# Design review: a minibinder against a Spiralia ARID domain

The binder covered a patch of helix and adjoining loops on an ARID domain-containing protein from Spiralia. The helical part presented a phenylalanine among polar and basic side chains, while the loops offered exposed backbone, hydroxyl groups and further positive charge.

Target sequence: LKQLYELSDDPKRKNFLDDLFSFMQKRGTPVNRIPIMAKQTLDLYELFQLVVSKGGLVEVINKKLWREVTKGLNLPSSITSAAFTLRTQYMKYLYPYECERLKLSTLSELQYAVDGNR

Starting binder, 66 residues: REALIAFFEASLEKIREAGFEEFAEVFSKILEKFKNSDDDEEQEEIAEELADLLDIFADMLEERNQ

Backbone model:
């Protein structure tokens, strides 16, 4: 997990990661390893910031904004699975935290968005 | 190349057997892209994408068993 702290010098990064990992531990779903995508550490801080700036996970799904999120993470645009992968990883590592801290959506809204996006 | 395709096809069958239908659809689409690619660099990128998906598959199986 130390690699996530070292991706930038932004002091808000440390605060975010400390809070996220503490929350997930108390929730009983500790973050035990760093997600990788395209041979890179998936930057959970930047991913959270990008998704929240677009209105949260449900909004990104409904408006199909994953290409913009992929670009913001500096990931290759050629990744065919980007929408599926980023959604899956966000749901695993970040969505419970988004719900608790920001309350931008509910699990019911997420289920509906995932089903409708198929 | 043939051995790698066979490995990914076996992996797809395991994903289907696990009941992850959307995952299987995504994986299958990307596997077809891999099989139809004529560019060595593109083939490597697609194979890495498939490998990343298999890591996610392993995580999803582990979570189901907990």

Every verdict on binding here was computed from a predicted structure, and neither was measured. Target residues are identified as such, and all others belong to the binder.

The starting design used its second and third helices. Phe23, Val26 and Leu53 gathered around target Phe84, Glu49 and Asp52 hydrogen-bonded to the loops, and several acidic side chains formed salt bridges.

## Glu45 to Lys, Leu53 to Val, Ile56 to Tyr, Asp59 to Met

This mutant came out behind the starting design in the prediction. The shorter Val53 no longer reached target Phe84, and Asp52 lost its hydrogen bond to target Ala38. Met59 rested against target Arg33, whose salt bridge passed to Glu62. New contacts, including a hydrogen bond from Tyr56 to target Thr88, apparently did not compensate.

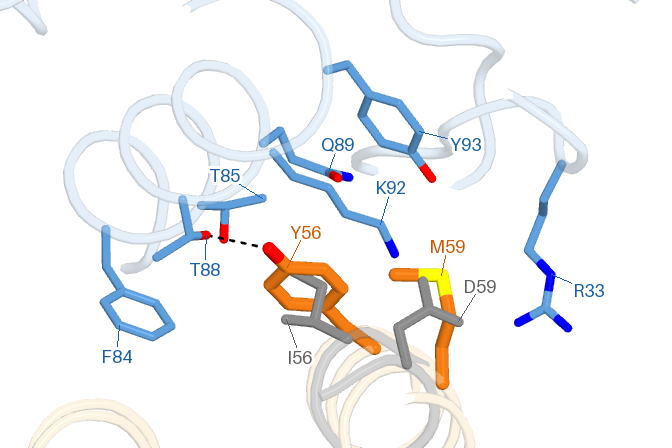
Ile56 to Tyr and Asp59 to Met near target Arg33, Thr85, Thr88 and Gln89, with old side chains gray, new ones orange and target residues blue. These views use one predicted model apiece and draw its polar contacts as dashes; only those that persist from model to model count as bonds in the text.

## Ile30 to His, Glu48 to Tyr

Predicted affinity fell sharply, and the binder could not be placed reliably. Ile30 had lain against target Thr80 and Ser81, and Glu48 had paired with target Lys39. A polar histidine may have fitted poorly there, though neither mutation was tested alone.

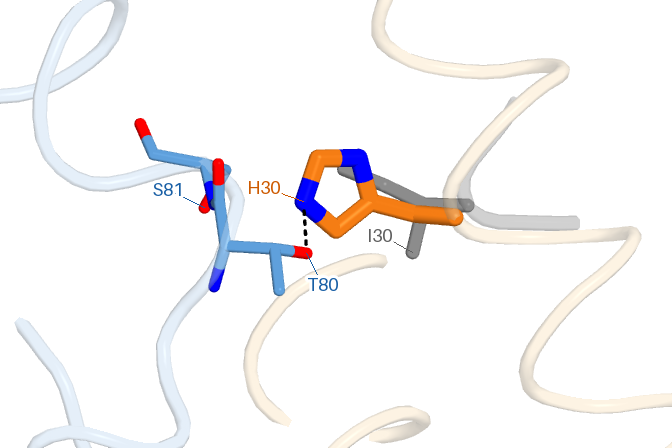
Ile30 to His beside target Thr80 and Ser81.

## Glu48 to Ile, Leu53 to Tyr

The pair was computed to be highly unfavorable, leaving no trustworthy model of the complex. Leu53 had nestled against target Ser81 and Phe84, where tyrosine may have been too bulky. Isoleucine also removed the charge facing target Lys39.

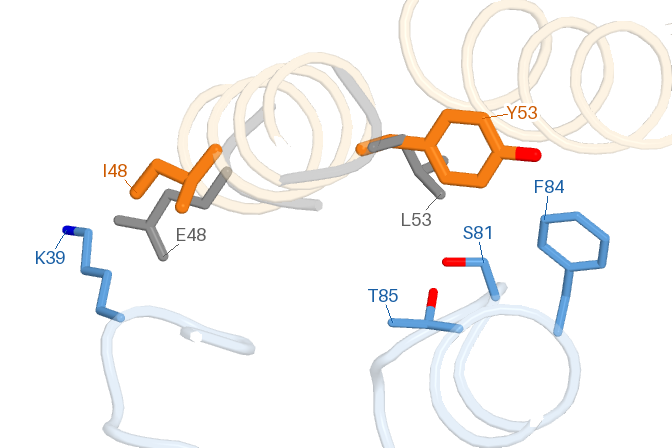
Leu53 to Tyr and Glu48 to Ile with target Lys39, Ser81 and Phe84.

## Glu45 to Asp, Glu62 to Gln

The predicted effect was positive, making this mutant the best design so far and the parent of those that followed. Position 45 traded a glancing contact with target Ser78 for one with target Lys39, while position 62 had no consistent partner before or after. These contacts did not explain the gain.

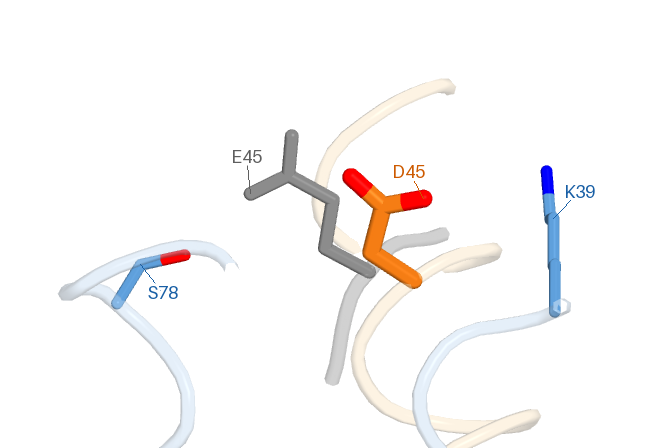
Glu45 to Asp near target Lys39 and Ser78.

## Glu22 to Arg, Phe23 to Met, Asp55 to Gln, Glu63 to Ala

Against the updated design, predicted affinity dropped steeply. Glu22 and Glu63 had formed salt bridges with target Arg87 and Lys92, and both were lost. Arg22 also left target Phe84, whereas Met23 kept that contact and Gln55 still grazed target Arg33. Poorer charge matching was a plausible cause.

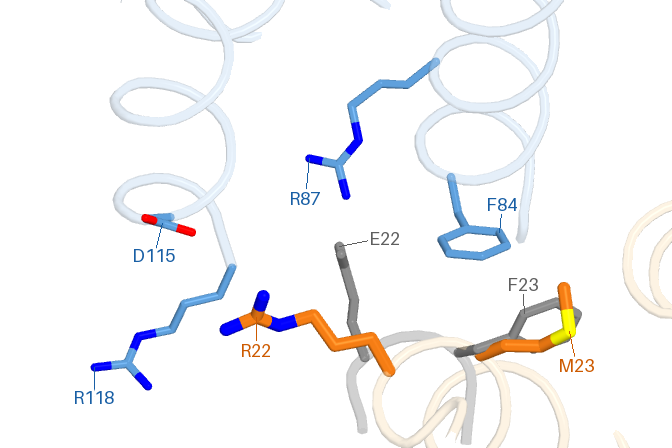
Glu22 to Arg and Phe23 to Met around target Phe84, Arg87 and Arg118.

## Leu53 to Phe, Asp59 to Ser

This mutant finished far behind in the prediction, with its placement uncertain. In the best design so far, Asp59 only brushed target Lys92 and Tyr93. Suspicion therefore fell on position 53, where another aromatic ring may have crowded target Ser81 and Phe84.

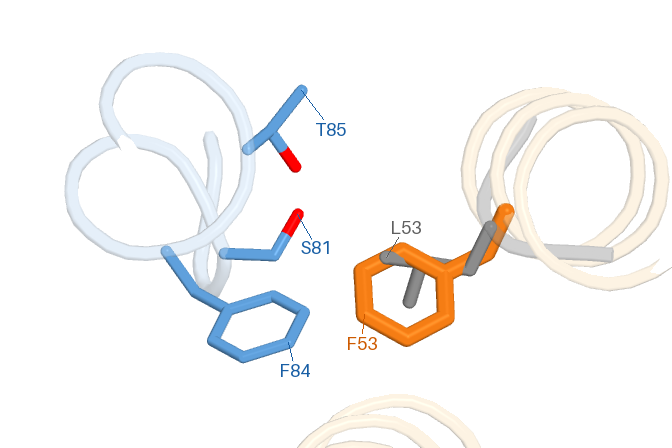
Leu53 to Phe facing target Ser81, Phe84 and Thr85.

## Phe23 to Tyr, Glu48 to Val

The predicted effect was strongly negative. Tyr23 still met target Phe84, and Val48 touched target Ala38 as well as Lys39. Elsewhere, Glu22 parted from target Arg118 and Val26 from target Ser81. The added hydroxyl may have nudged the second helix, but such modest changes hardly explained so large a loss.

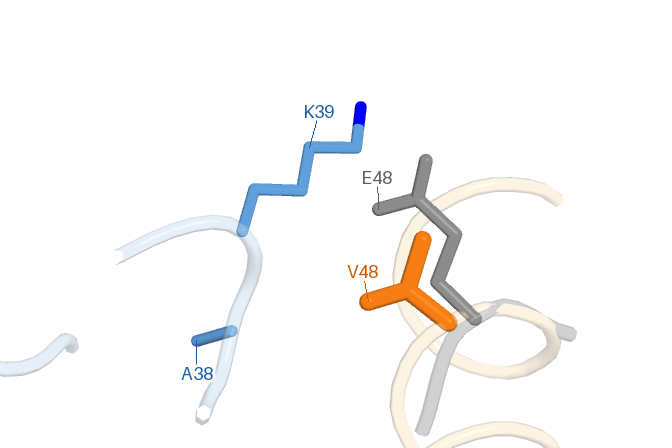
Glu48 to Val next to target Ala38 and Lys39.

## Glu22 to Ile, Glu48 to Asp

Together these mutations were computed to be very unfavorable. Ile22 gave up the glutamate's contacts with target Phe84, Arg87 and Arg118, and Val26 slipped off target Ser81. Asp48 gained a salt bridge to target Lys39, which seemed a poor exchange for the one lost at position 22.

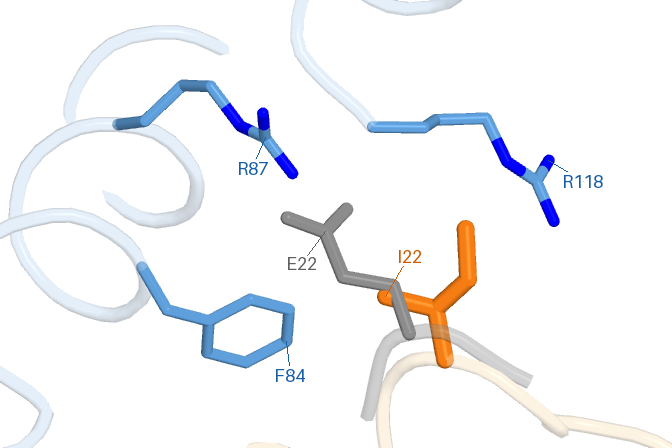
Glu22 to Ile with target Phe84, Arg87 and Arg118.

## Glu22 to Trp, Glu48 to Gln, Ile56 to Asn, Glu63 to Trp

Predicted affinity fell a long way, and no dependable binding arrangement emerged. The tryptophans removed the acidic partners of target Arg87 and Lys92, while asparagine offered less nonpolar surface to target Thr85 and Gln89. The separate costs could not be resolved.

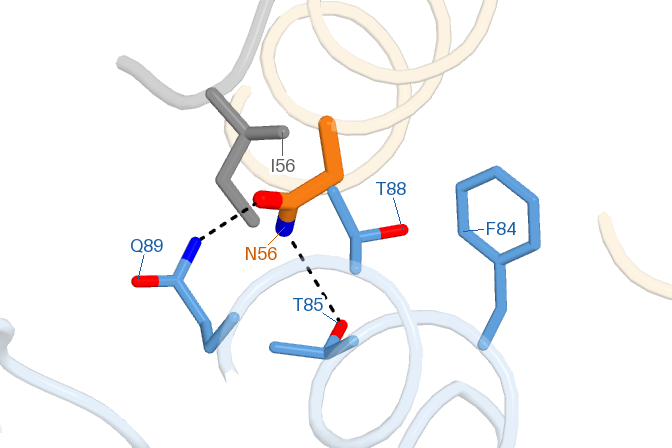
Ile56 to Asn near target Phe84, Thr85, Thr88 and Gln89.

## Glu22 to Leu, Asp52 to Glu, Leu53 to Phe, Glu63 to Leu

The prediction put this mutant far behind and could not settle where it sat. It removed the same acids at positions 22 and 63 and repeated the ring at 53. Any effect of lengthening Asp52, which had bonded to the backbone of target Ala38, was obscured.

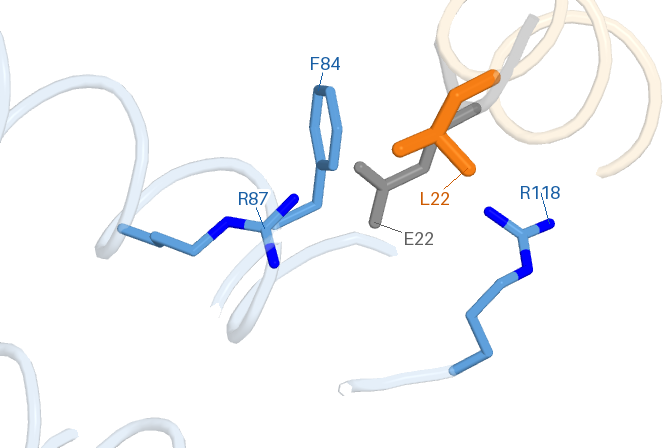
Glu22 to Leu beside target Phe84, Arg87 and Arg118.

## Phe23 to Tyr, Asp52 to Gln

A large negative effect was predicted. Gln52 leaned on target Met37 but lacked the aspartate's hydrogen bond to target Ala38, perhaps because a neutral amide is a weaker acceptor than a carboxylate. Tyr23 stayed on target Phe84 but, having appeared in an earlier loss, may have shared the blame.

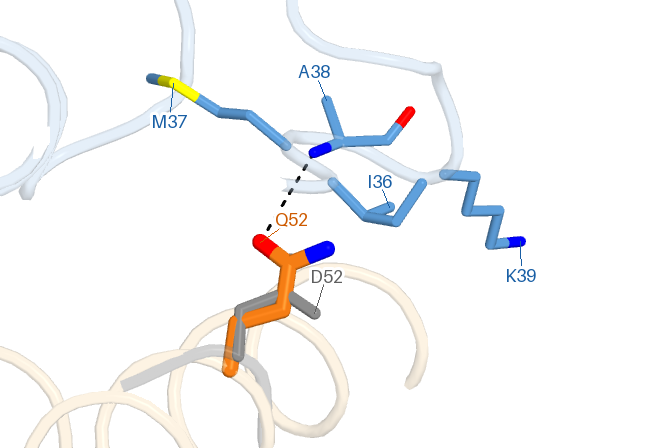
Asp52 to Gln along target Ile36, Met37, Ala38 and Lys39.

## Glu48 to Ala, Glu49 to Arg, Asp55 to Glu, Ile56 to Glu

Computed affinity plunged, and the modelled complex was unreliable. Glu49 had hydrogen-bonded to the backbone of target Thr80 and Ser81 and to that serine's hydroxyl. Arginine cannot take over a carboxylate's role as acceptor, and Glu56 put charge where a hydrophobic side chain had been, so either could have hurt.

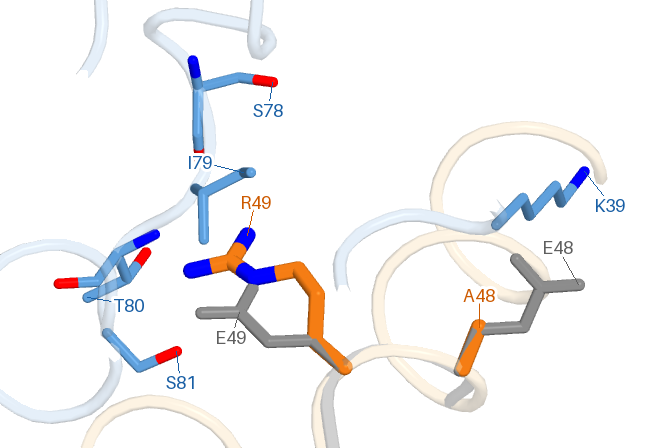
Glu49 to Arg and Glu48 to Ala, overlaid on the earlier design's pose, near target Lys39, Thr80 and Ser81.

## Ile30 to Thr, Lys33 to Tyr, Glu48 to Asp, Glu49 to Leu

This combination was strongly unfavorable in the prediction, with no clear docking position. Ile30, Lys33 and Glu49 had all engaged target Thr80, so much of the hold on that loop changed at once. Leucine's side chain could supply none of the glutamate's hydrogen bonds.

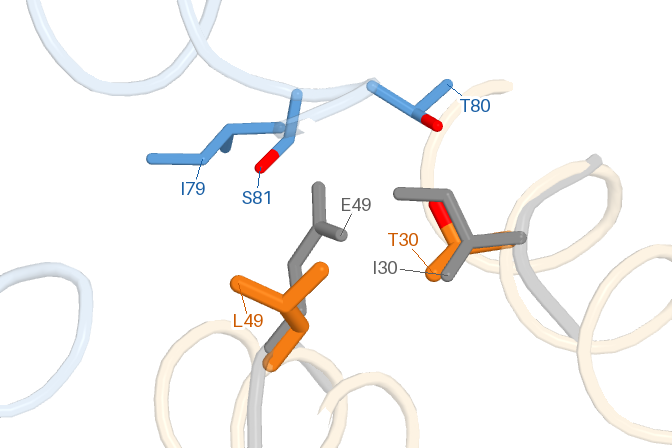
Glu49 to Leu and Ile30 to Thr, superposed on the earlier design's pose, with target Ile79, Thr80 and Ser81.

## Glu49 to Asn, Asp52 to Met

The mutant trailed by a wide predicted margin, and its orientation was unresolved. It removed the carboxylates that had held the target backbone at Ala38, Thr80 and Ser81. Asparagine was probably too short to substitute, and methionine is a poor hydrogen-bond acceptor.

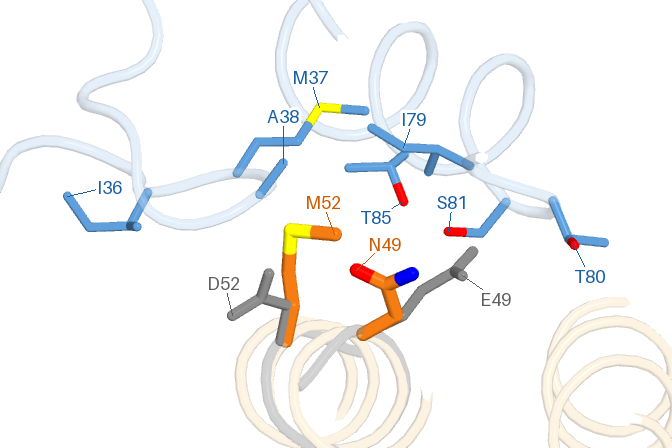
Glu49 to Asn and Asp52 to Met, placed on the earlier design's pose, near target Ala38, Thr80 and Ser81.

## Glu22 to Gln, Lys29 to His, Glu48 to Tyr, Glu49 to Ile

The predicted effect was heavily negative, and no credible complex resulted. Isoleucine could not make Glu49's hydrogen bonds, nor glutamine the salt bridge to target Arg87. Those seemed likelier causes than replacing Lys29 and Glu48, which had rested on target Thr80 and Lys39.

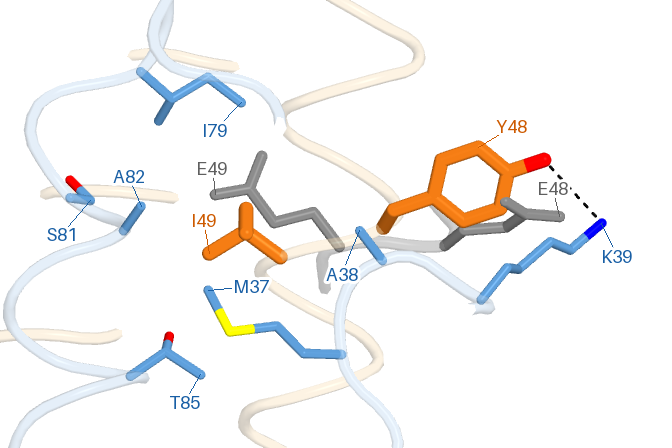
Glu49 to Ile and Glu48 to Tyr among target Ala38, Lys39, Ile79 and Ser81.

## Phe7 to Arg, Asp52 to Glu

Predicted affinity rose substantially, and both mutations joined Asp45 and Gln62 in the best design so far. Glu52 kept the backbone hydrogen bond to target Ala38, also reached the backbone of target Lys39, and settled against target Met37. Longer reach with the same charge was the likely benefit. Position 7, in the first helix, had no lasting target contact either way, but an indirect contribution remained possible.

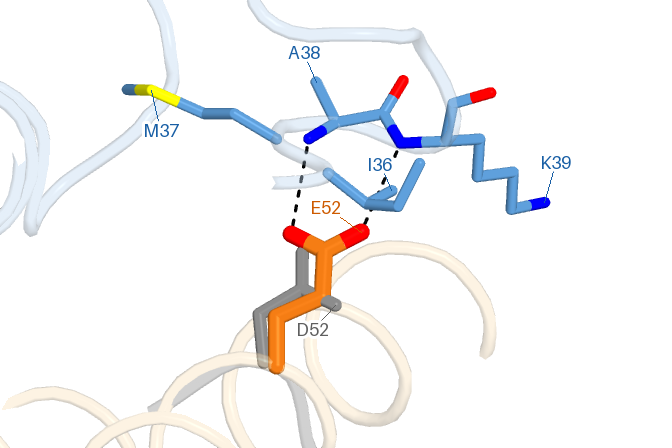
Asp52 to Glu beside target Ile36, Met37, Ala38 and Lys39.

## Phe23 to Leu, Ile30 to Val, Asp40 to Glu, Glu48 to Tyr

This mutant came out ahead in the prediction, and all four mutations were carried forward. Leu23, Val30 and Tyr48 retained contact with target Phe84, Thr80 and Lys39, respectively, while position 40 stayed off the interface. Lys33 gained a hydrogen bond to the backbone of target Ser78, and Ile56 reached target Phe84. Meanwhile, Glu22, Lys29 and Val30 let go of target Arg118, Thr80 and Ser81, respectively. The binder may have reseated slightly, but no single mutation could be credited.

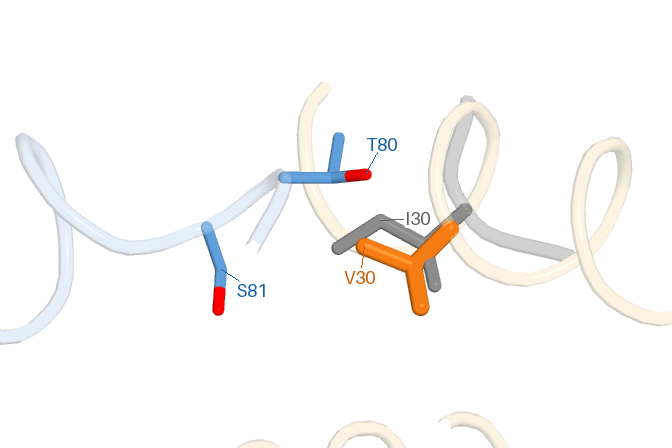
Ile30 to Val next to target Thr80 and Ser81.

## Leu53 to Ala, Glu63 to Tyr

Relative to the best design so far, predicted affinity fell greatly. Ala53 no longer reached target Ser81 or Phe84, probably leaving a gap. Tyr63 lost the salt bridge to target Lys92, although Asp59 took it over, suggesting that position 53 was the costlier change.

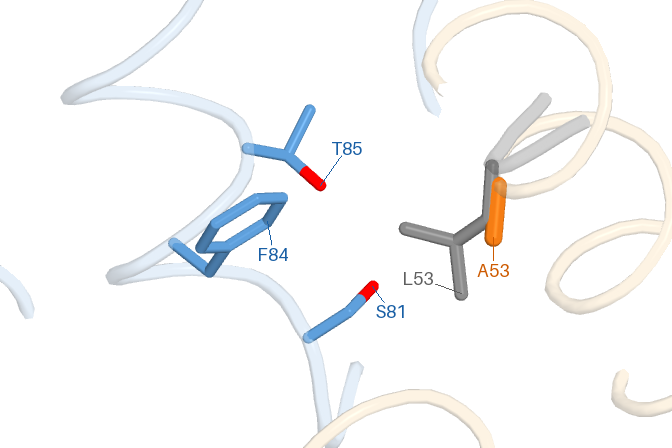
Leu53 to Ala opposite target Ser81, Phe84 and Thr85.

## The resulting design and the target's preferences

The overall best design carried Arg7, Leu23, Val30, Glu40, Asp45, Tyr48, Glu52 and Gln62. It came out far ahead of the start in the prediction, with a confidently modelled interface.

Final sequence: REALIARFEASLEKIREAGFEELAEVFSKVLEKFKNSDDEEEQEDIAYELAELLDIFADMLQERNQ

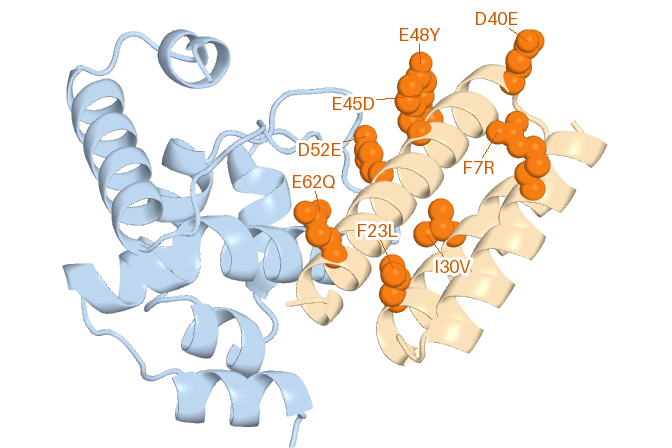
The whole final complex, with the target pale blue, the binder pale orange and side chains that differ from the start as orange spheres.

The predictions favored a compact hydrophobic cluster around target Phe84, formed by Leu23, Val26, Leu53 and Ile56. Leucine appeared to be the preferred size at 53, since every mutant with a smaller or aromatic residue there lost ground.

Along the target loops, they favored carboxylates able to reach the backbone: Glu49 for target Thr80 and Ser81, and Glu52 for target Ala38 and Lys39. Around these, Glu22, Asp45, Asp59 and Glu63 paired with target Arg87, Lys39, Arg33 and Lys92, respectively. Position 48 did not require an acid, and valine sufficed at 30.

The predictions argued against replacing Glu22 or Glu49, resizing Leu53, or placing tyrosine at 23 or polar residues at 30 and 56. Mutants lacking Glu63 also fared poorly. All these preferences were inferred from grouped mutations, and both Glu52 and Tyr48 appeared in heavy predicted losses before entering the best design.